User: What is the starting design, and how does it sit on its target?

Model: It is a nanobody against SfmF, a fimbrial-like adhesin protein from Enterobacterales.

The target sequence is: MNTLLKHSSLALLIMTAGYNAAMAAVNINITGRVIASPCEVNNNLSNLDVNLGQNIQASTLAAAGAGTTPTPFNLELKSCPVGTDNVKVTFTGTAAAAPQTDMYMNTGVATPLAVELSSGSTILGNNSSLTQPVLSDRSVTYALSARAVTSTGNVTTGSIAAVVQADFTYN

Wait, that is only one half of the pair; the nanobody starts as: QVQLQESGGGLVQPGGSLRLSCAASGSDFSKLHMGWYRQPPGKQREWVATIYSYGGIYYADSVKGRFAISRDNAKNTVYLQMNDLKPEDTAVYYCNARSGSGTSWGQGTQVTVSS

Co-folded model of the target and the binder:
């Protein structure tokens, strides 16, 4: 168990005295890590904004189980270097309460509702991931959709907001 | 496109039991999140129970301990076992199926709890 530790600042070892100079053979441990190089994410923009609509009618979300029409959008990577062959995106955010735990909590005023992120038929809740190969033009596209869904209906007027972080792992 | 057909509704006395079924077709059922909703007379539709494709189960407080949702992926069917039925359980019961592609609804089955 090499309990490291929170790096750098956790090295509270009492290095009293003593060189650990060995009277015998010395091991030279050479380590390193080769990682895949990153792609250009989202045209180098730190935010990808998805607008579900500014005029969603309350009647659309009146009944329990109702939802808006999915809003499609793309998350794009470009200029992936040679040697980067696959890209995994991992989505994280605050999960909504049951029964919508596969969706993200709305931090806006409209309630009760949650925000659903999906790719095709797959719902992409907190800690979900997708892996796509890098195409011959050195790009990756994640075709996604978002919508608002209410479990109990009678959604009050107000804003819809959810923040979902996308983190990429290469190769 | 998912097609849903409910069955098993009817008239029952208070304290009685009914088992609703919802058969699904037109999609991979094992990936669908299934639910039961109900619409009481003169009221808006309300949530009853949900069973996720991965097996998570949740109930509305009003039915906890009396209703049990289950699914049989081999038969593409979700069930709602309703026990200790009360007059306030009278409603049209709807099955739904949810995936990233949207939500599909059945046409409903009437449950009436009356002496």
């Amino acid at each position: 168990m090499n309990t490291l530790l929170k790096h750098s600042s956790l090295a509270l070892l009492i290095m009293t005295a003593g060189y650990n100079a060995a009277m015998a053979a010395v091991n030279i441990n050479i380590t390193g890590r080769v990682i895949a190089s990153p792609c250009e994410v989202n045209n180098n923009l730190s935010n990808l904004d998805v607008n579900l609509g500014q005029n969603i009618q309350a009647s659309t979300l009146a009944a329990a189980g109702a939802g808006t029409t999915p809003t499609p959008f793309n998350l794009e990577l470009k200029s992936c270097p040679v040697g980067t062959d696959n890209v995994k995106v991992t989505f994280t955010g605050t999960a909504a309460a049951a029964p919508q735990t596969d969706m993200y909590m709305n931090t806006g005023v409209a309630t009760p509702l949650a925000v659903e992120l999906s790719s095709g038929s797959t719902i992409l809740g907190n800690n979900s991931s997708l892996t796509q190969p890098v195409l011959s033009d050195r790009s990756v596209t994640y075709a996604l959709s978002a919508r608002a869904v209410t479990s109990t209906g009678n959604v009050t007027t107000g804003s819809i907001a959810a923040v979902v972080q996308a983190d990429f792992t290469y190769n | 496109q998912v097609q849903l057909q409910e069955s098993g509704g009817g008239l029952v006395q208070p304290g009685g039991s009914l088992r609703l079924s919802c058969a699904a077709s037109g999609s991979d059922f094992s990936k669908l999140h299934m639910g039961w909703y109900r619409q009481p007379p003169g009221k808006q539709r309300e949530w009853v129970a949900t069973i996720y494709s991965y097996g998570g189960i949740y109930y509305a407080d009003s039915v906890k301990g009396r209703f049990a949702i289950s699914r049989d992926n081999a038969k593409n069917t979700v069930y709602l076992q309703m026990n200790d039925l009360k007059p306030e359980d009278t409603a049209v019961y709807y099955c739904n199926a949810r995936s990233g592609s949207g939500t599909s609804w059945g046409q409903g089955t009437q449950v009436t709890v009356s002496s």

The starting design has no reliable placement on SfmF. Every structure and binding effect described here is a computational prediction, not a measurement. Numbering runs sequentially along each chain, without an antibody scheme. Each trial changes the nanobody and is compared with the incumbent, the best design so far.

User: What happens with arginine 98 to tyrosine and serine 101 to phenylalanine?

Model: Neither of these CDR3 residues has known contacts, and the changes are expected to hurt. The variant also lacks a dependable placement, leaving no structural explanation.

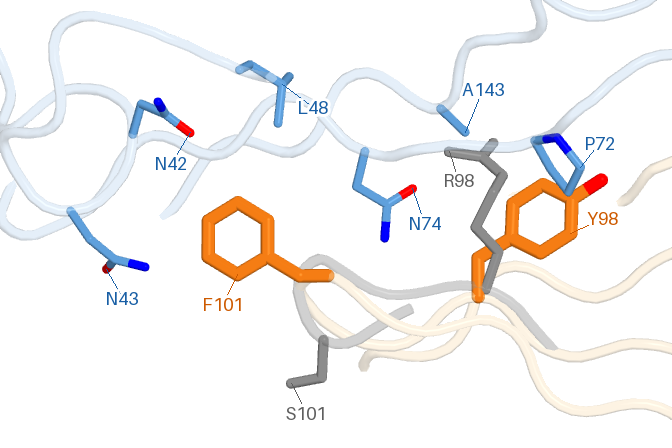
Arginine 98 to tyrosine and serine 101 to phenylalanine near target Leu48, Pro72 and Asn74, with the old binder overlaid on the new pose, old side chains gray, new ones orange and target residues blue. Here and below, any dashes link polar atoms that lie close in one sampled model; the text follows the consensus of the predictions, so the two can differ.

User: What about histidine 33 to leucine, tyrosine 52 to asparagine, arginine 98 to isoleucine and threonine 103 to glutamate?

Model: These span all three CDRs, with no established partners. The result is inferior by the score, and its position remains uncertain.

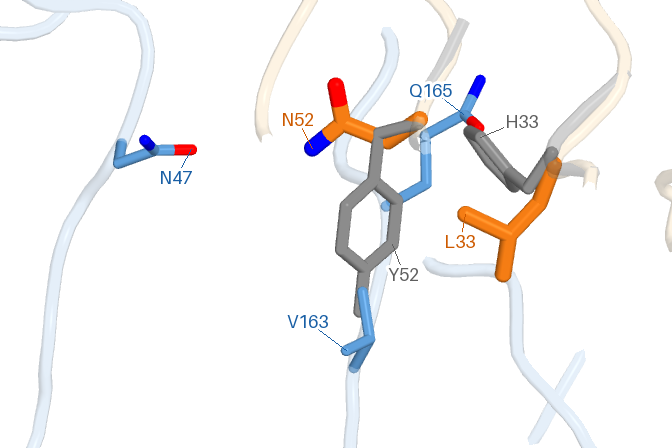
Tyrosine 52 to asparagine and histidine 33 to leucine near target Asn47, Val163 and Gln165, with the old binder overlaid on the new pose.

User: And tyrosine 58 to asparagine with glycine 100 to threonine?

Model: Neither the CDR2 tyrosine nor the CDR3 glycine has assignable contacts. The modelled interface deteriorates, again without a trustworthy arrangement to show why.

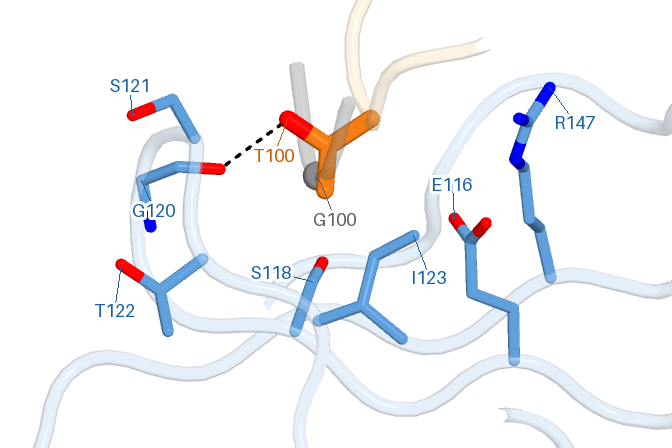
Glycine 100 to threonine near target Ser118, Gly120 and Ser121.

User: How does arginine 98 to lysine fare alone?

Model: Arg98's partners are still unknown, and the change is expected to hurt. Lysine keeps the charge, so arginine's shape or richer hydrogen bonding may matter, though no reliable contacts confirm this.

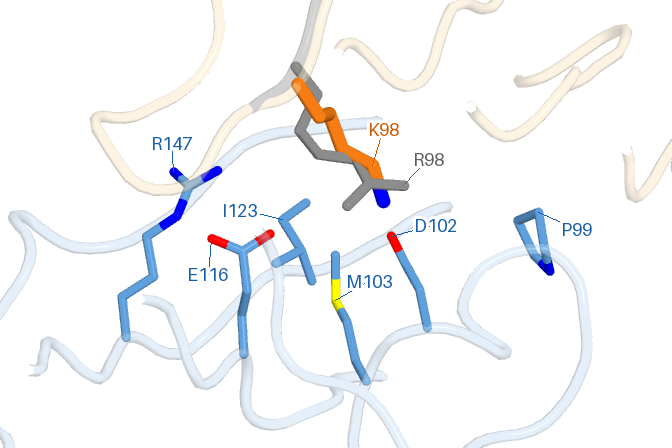
Arginine 98 to lysine near target Asp102, Glu116 and Arg147.

User: What does serine 99 to aspartate do?

Model: Ser99, in CDR3, has no defined partner. The modelled interface improves greatly, and this becomes the incumbent. The nanobody now settles into place, with Asp99 resting against target Ser121. The neighboring binder Gly100 hydrogen-bonds through its backbone to target Ser118 and the Ser121 backbone. Aspartate's own contact seems too modest to explain the gain, so it may favor a loop shape that presents this backbone.

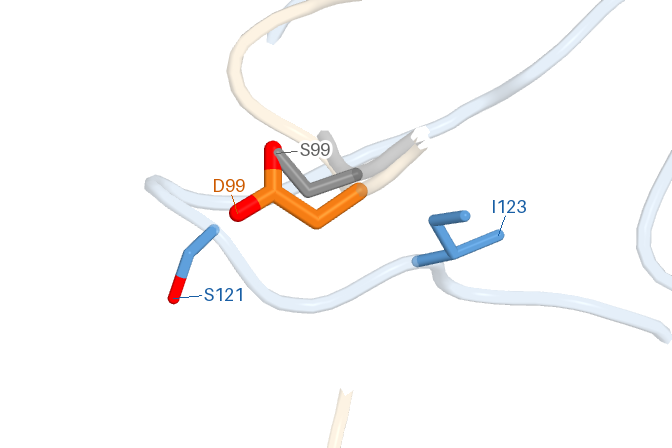
Serine 99 to aspartate beside target Ser121 and Ile123.

User: What about threonine 50 to arginine, tyrosine 58 to arginine, aspartate 99 to isoleucine and glycine 100 to serine?

Model: In CDR2, Thr50 grazes target Pro99, and Tyr58 lies against target Ala98 and Pro99. Asp99 and Gly100 hold the serine contacts just described. The variant is far inferior by the score and loses its defined placement. Both contact patches are disturbed, so no single change can be blamed.

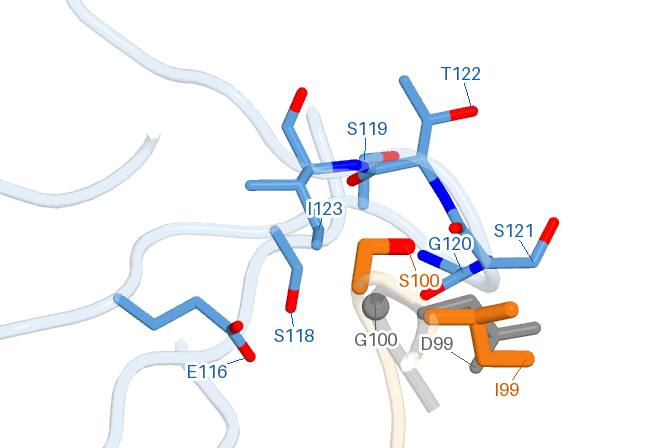
Glycine 100 to serine and aspartate 99 to isoleucine near target Ser118 and Ser121, with the variant overlaid on the earlier pose.

User: Suppose we take tyrosine 52 to asparagine and tyrosine 58 to histidine?

Model: Tyr52, in CDR2, hydrogen-bonds to target Asp102 and the backbone of Pro99 and Thr101, while nestling against Pro99 and Asp102. Tyr58 covers target Ala98 and Pro99. The pair is expected to help and joins Asp99 in the incumbent.

His58 keeps that packing and adds a hydrogen bond to target Thr101, which Asn52 only brushes. Binder His33 gains contact with target Asp102 and Ile123, while binder Arg45 loses target Ala63 and Ala64. The smaller side chains may let the nanobody resettle, but their contributions cannot be separated.

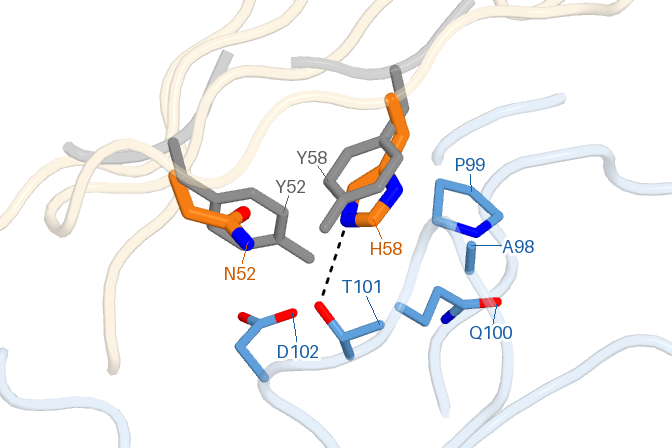
Tyrosine 58 to histidine and tyrosine 52 to asparagine beside target Ala98, Pro99, Thr101 and Asp102.

User: How about histidine 33 to tyrosine, arginine 98 to lysine, glycine 100 to serine and threonine 103 to tryptophan?

Model: His33, in CDR1, leans on target Asp102 and Ile123. Arg98 forms salt bridges with target Asp102 and Glu116 and contacts Met103 and Ile123, despite the like charge of target Arg147 nearby. Thr103 hydrogen-bonds to that arginine, and Gly100 holds the target serines. The modelled interface deteriorates sharply, leaving no reliable placement. Added bulk or disrupted polar pairing could be responsible.

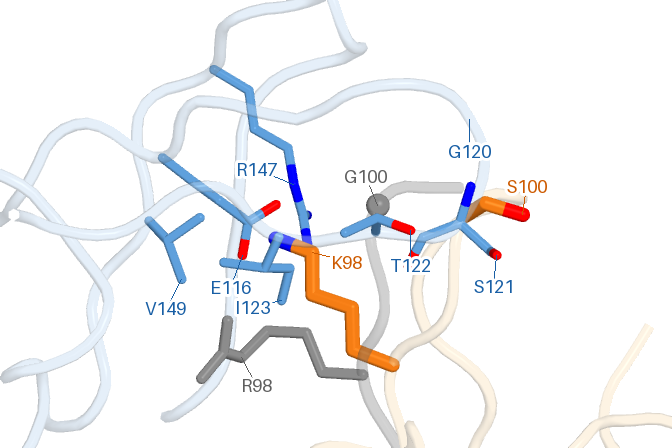
Arginine 98 to lysine and glycine 100 to serine near target Glu116, Ser121 and Arg147, with the variant overlaid on the earlier pose.

User: And asparagine 52 to threonine with tyrosine 54 to isoleucine?

Model: These CDR2 residues lightly touch target Thr101 and Asp102, respectively. The changes are expected to hurt. Neither replacement keeps a consistent contact, suggesting that even these glancing touches may contribute.

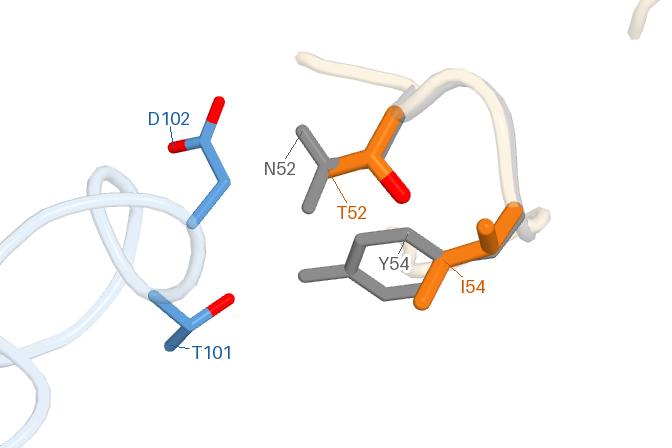
Tyrosine 54 to isoleucine and asparagine 52 to threonine near target Thr101 and Asp102.

User: What comes of threonine 50 to tryptophan and aspartate 99 to glutamate?

Model: Thr50 skims target Pro99, and Asp99 sits against target Ser121. By the score, the variant is far inferior, and its placement becomes uncertain. Both replacements are larger, so either might crowd the interface or distort a loop.

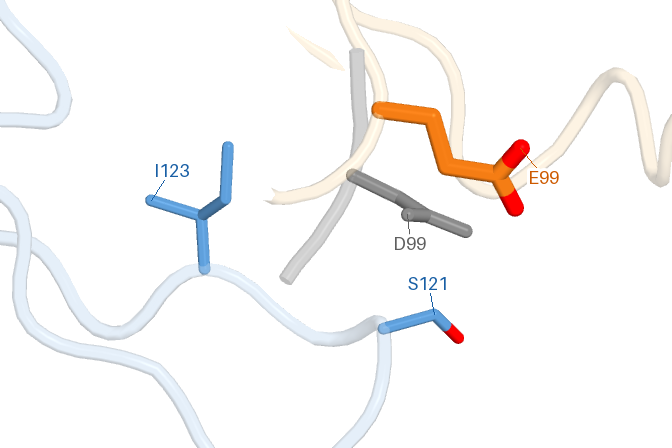
Aspartate 99 to glutamate near target Ser121 and Ile123.

User: What about glycine 100 to arginine alone?

Model: Gly100 bonds through its backbone to target Ser118 and Ser121. The change is expected to hurt badly, and no dependable arrangement survives. This close approach probably needs glycine's small size or flexibility, consistent with the setbacks in variants carrying serine or threonine here.

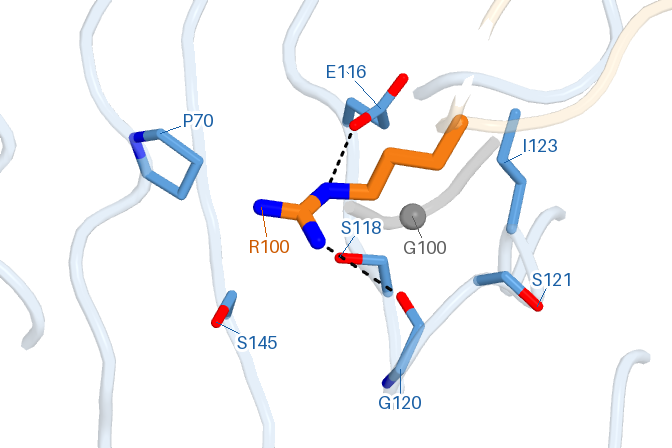
Glycine 100 to arginine near target Ser118, Gly120 and Ser121.

User: And asparagine 52 to lysine alone?

Model: Asn52 makes only faint contact with target Thr101. The modelled interface deteriorates severely, and the nanobody has no settled position. Losing so light a contact does not explain this; lysine may fit poorly among these particular neighbors.

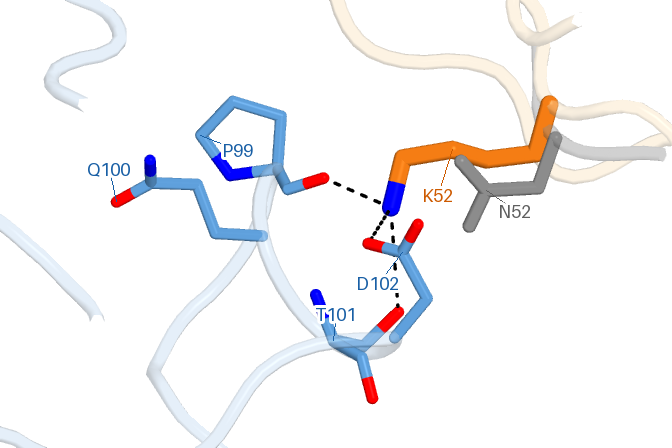
Asparagine 52 to lysine near target Pro99, Thr101 and Asp102.

User: How does threonine 50 to leucine compare?

Model: Thr50 just reaches target Pro99. The change proves far inferior by the score. Leu50 packs against the proline, but binder His58 loses its hydrogen bond to target Thr101. Extra bulk may displace neighbors, which would also fit the variants containing arginine or tryptophan here.

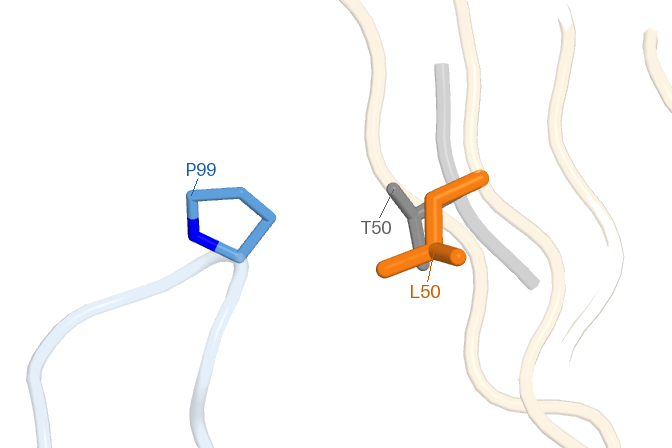
Threonine 50 to leucine beside target Pro99.

User: What about asparagine 52 to lysine, isoleucine 57 to threonine, histidine 58 to tyrosine and serine 101 to arginine?

Model: Asn52 brushes target Thr101, and Ile57 in CDR2 has no lasting contact. His58 covers target Ala98 and Pro99 and bonds to Thr101. Ser101 grazes target Pro70, Gly120 and Ser121. The modelled interface improves, and all these changes enter the incumbent.

Lys52 forms a salt bridge with target Asp102 and a hydrogen bond to the Pro99 backbone. Tyr58 retains the packing, while Thr57 stays clear. Arg101 lies against target Gly120 and Ser121, pairing backbones with Gly120. Binder Arg45 regains target Ala63 and Ala64, and binder His33 loses its contacts. Since lysine alone is predicted to hurt, its fit apparently depends on the accompanying changes.

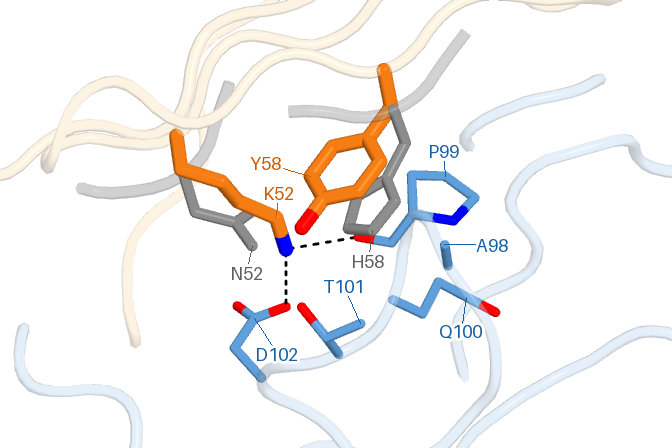
Histidine 58 to tyrosine and asparagine 52 to lysine beside target Ala98, Pro99 and Asp102.

User: And tyrosine 54 to phenylalanine, glycine 100 to arginine, arginine 101 to serine and glycine 102 to glutamate?

Model: Tyr54 skims target Thr101, Gly100 and Arg101 bond to the target's Ser118–Ser121 stretch, and Gly102 grazes target Arg147. The set is expected to hurt greatly, and the placement is lost. Arginine at 100 could suffice, given its effect alone.

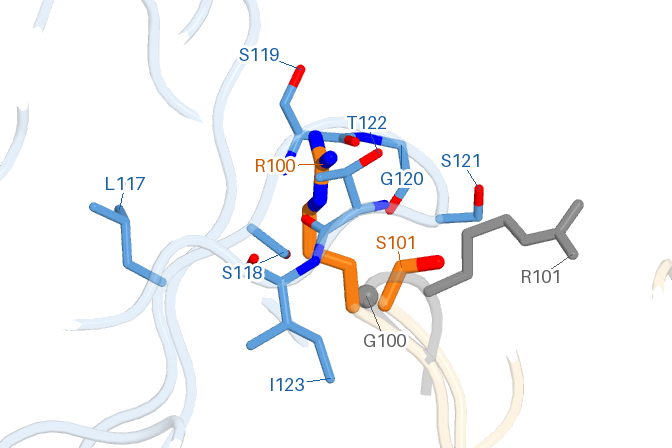
Glycine 100 to arginine and arginine 101 to serine near target Ser118, Gly120 and Ser121, with the variant overlaid on the earlier pose.

User: Which design is best overall?

Model: The incumbent carrying Lys52, Thr57, Asp99 and Arg101, with Tyr58 restored, is far superior to the start by the score, and its interface is confidently predicted.

Its sequence is: QVQLQESGGGLVQPGGSLRLSCAASGSDFSKLHMGWYRQPPGKQREWVATIKSYGGTYYADSVKGRFAISRDNAKNTVYLQMNDLKPEDTAVYYCNARDGRGTSWGQGTQVTVSS

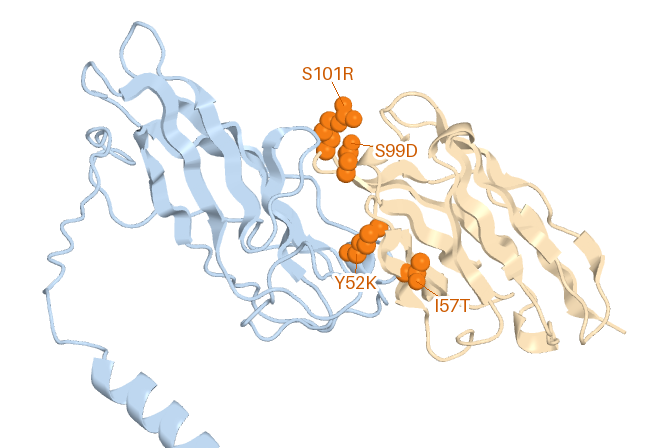
The whole final complex, with the target pale blue, the binder pale orange and side chains that differ from the start as orange spheres.

User: What does this target want from a binder?

Model: The predictions favor a CDR3 with Asp99, the clearest single gain, followed by Gly100 and Arg101, whose backbones bond to the target's Ser118–Ser121 stretch. Binder Arg98 complements target Asp102 and Glu116, and Thr103 offers a small polar partner to target Arg147.

Target Pro99 favors aromatic packing from binder position 58 and framework Trp47. Binder Lys52 can pair with target Asp102, but only with suitable accompanying changes. Framework Tyr37, Arg45 and Trp105 cover the target's Ala63–Gly65 loop.

The predictions argue against enlarging binder Thr50, adding a side chain at Gly100, or assuming that lysine can stand in for Arg98.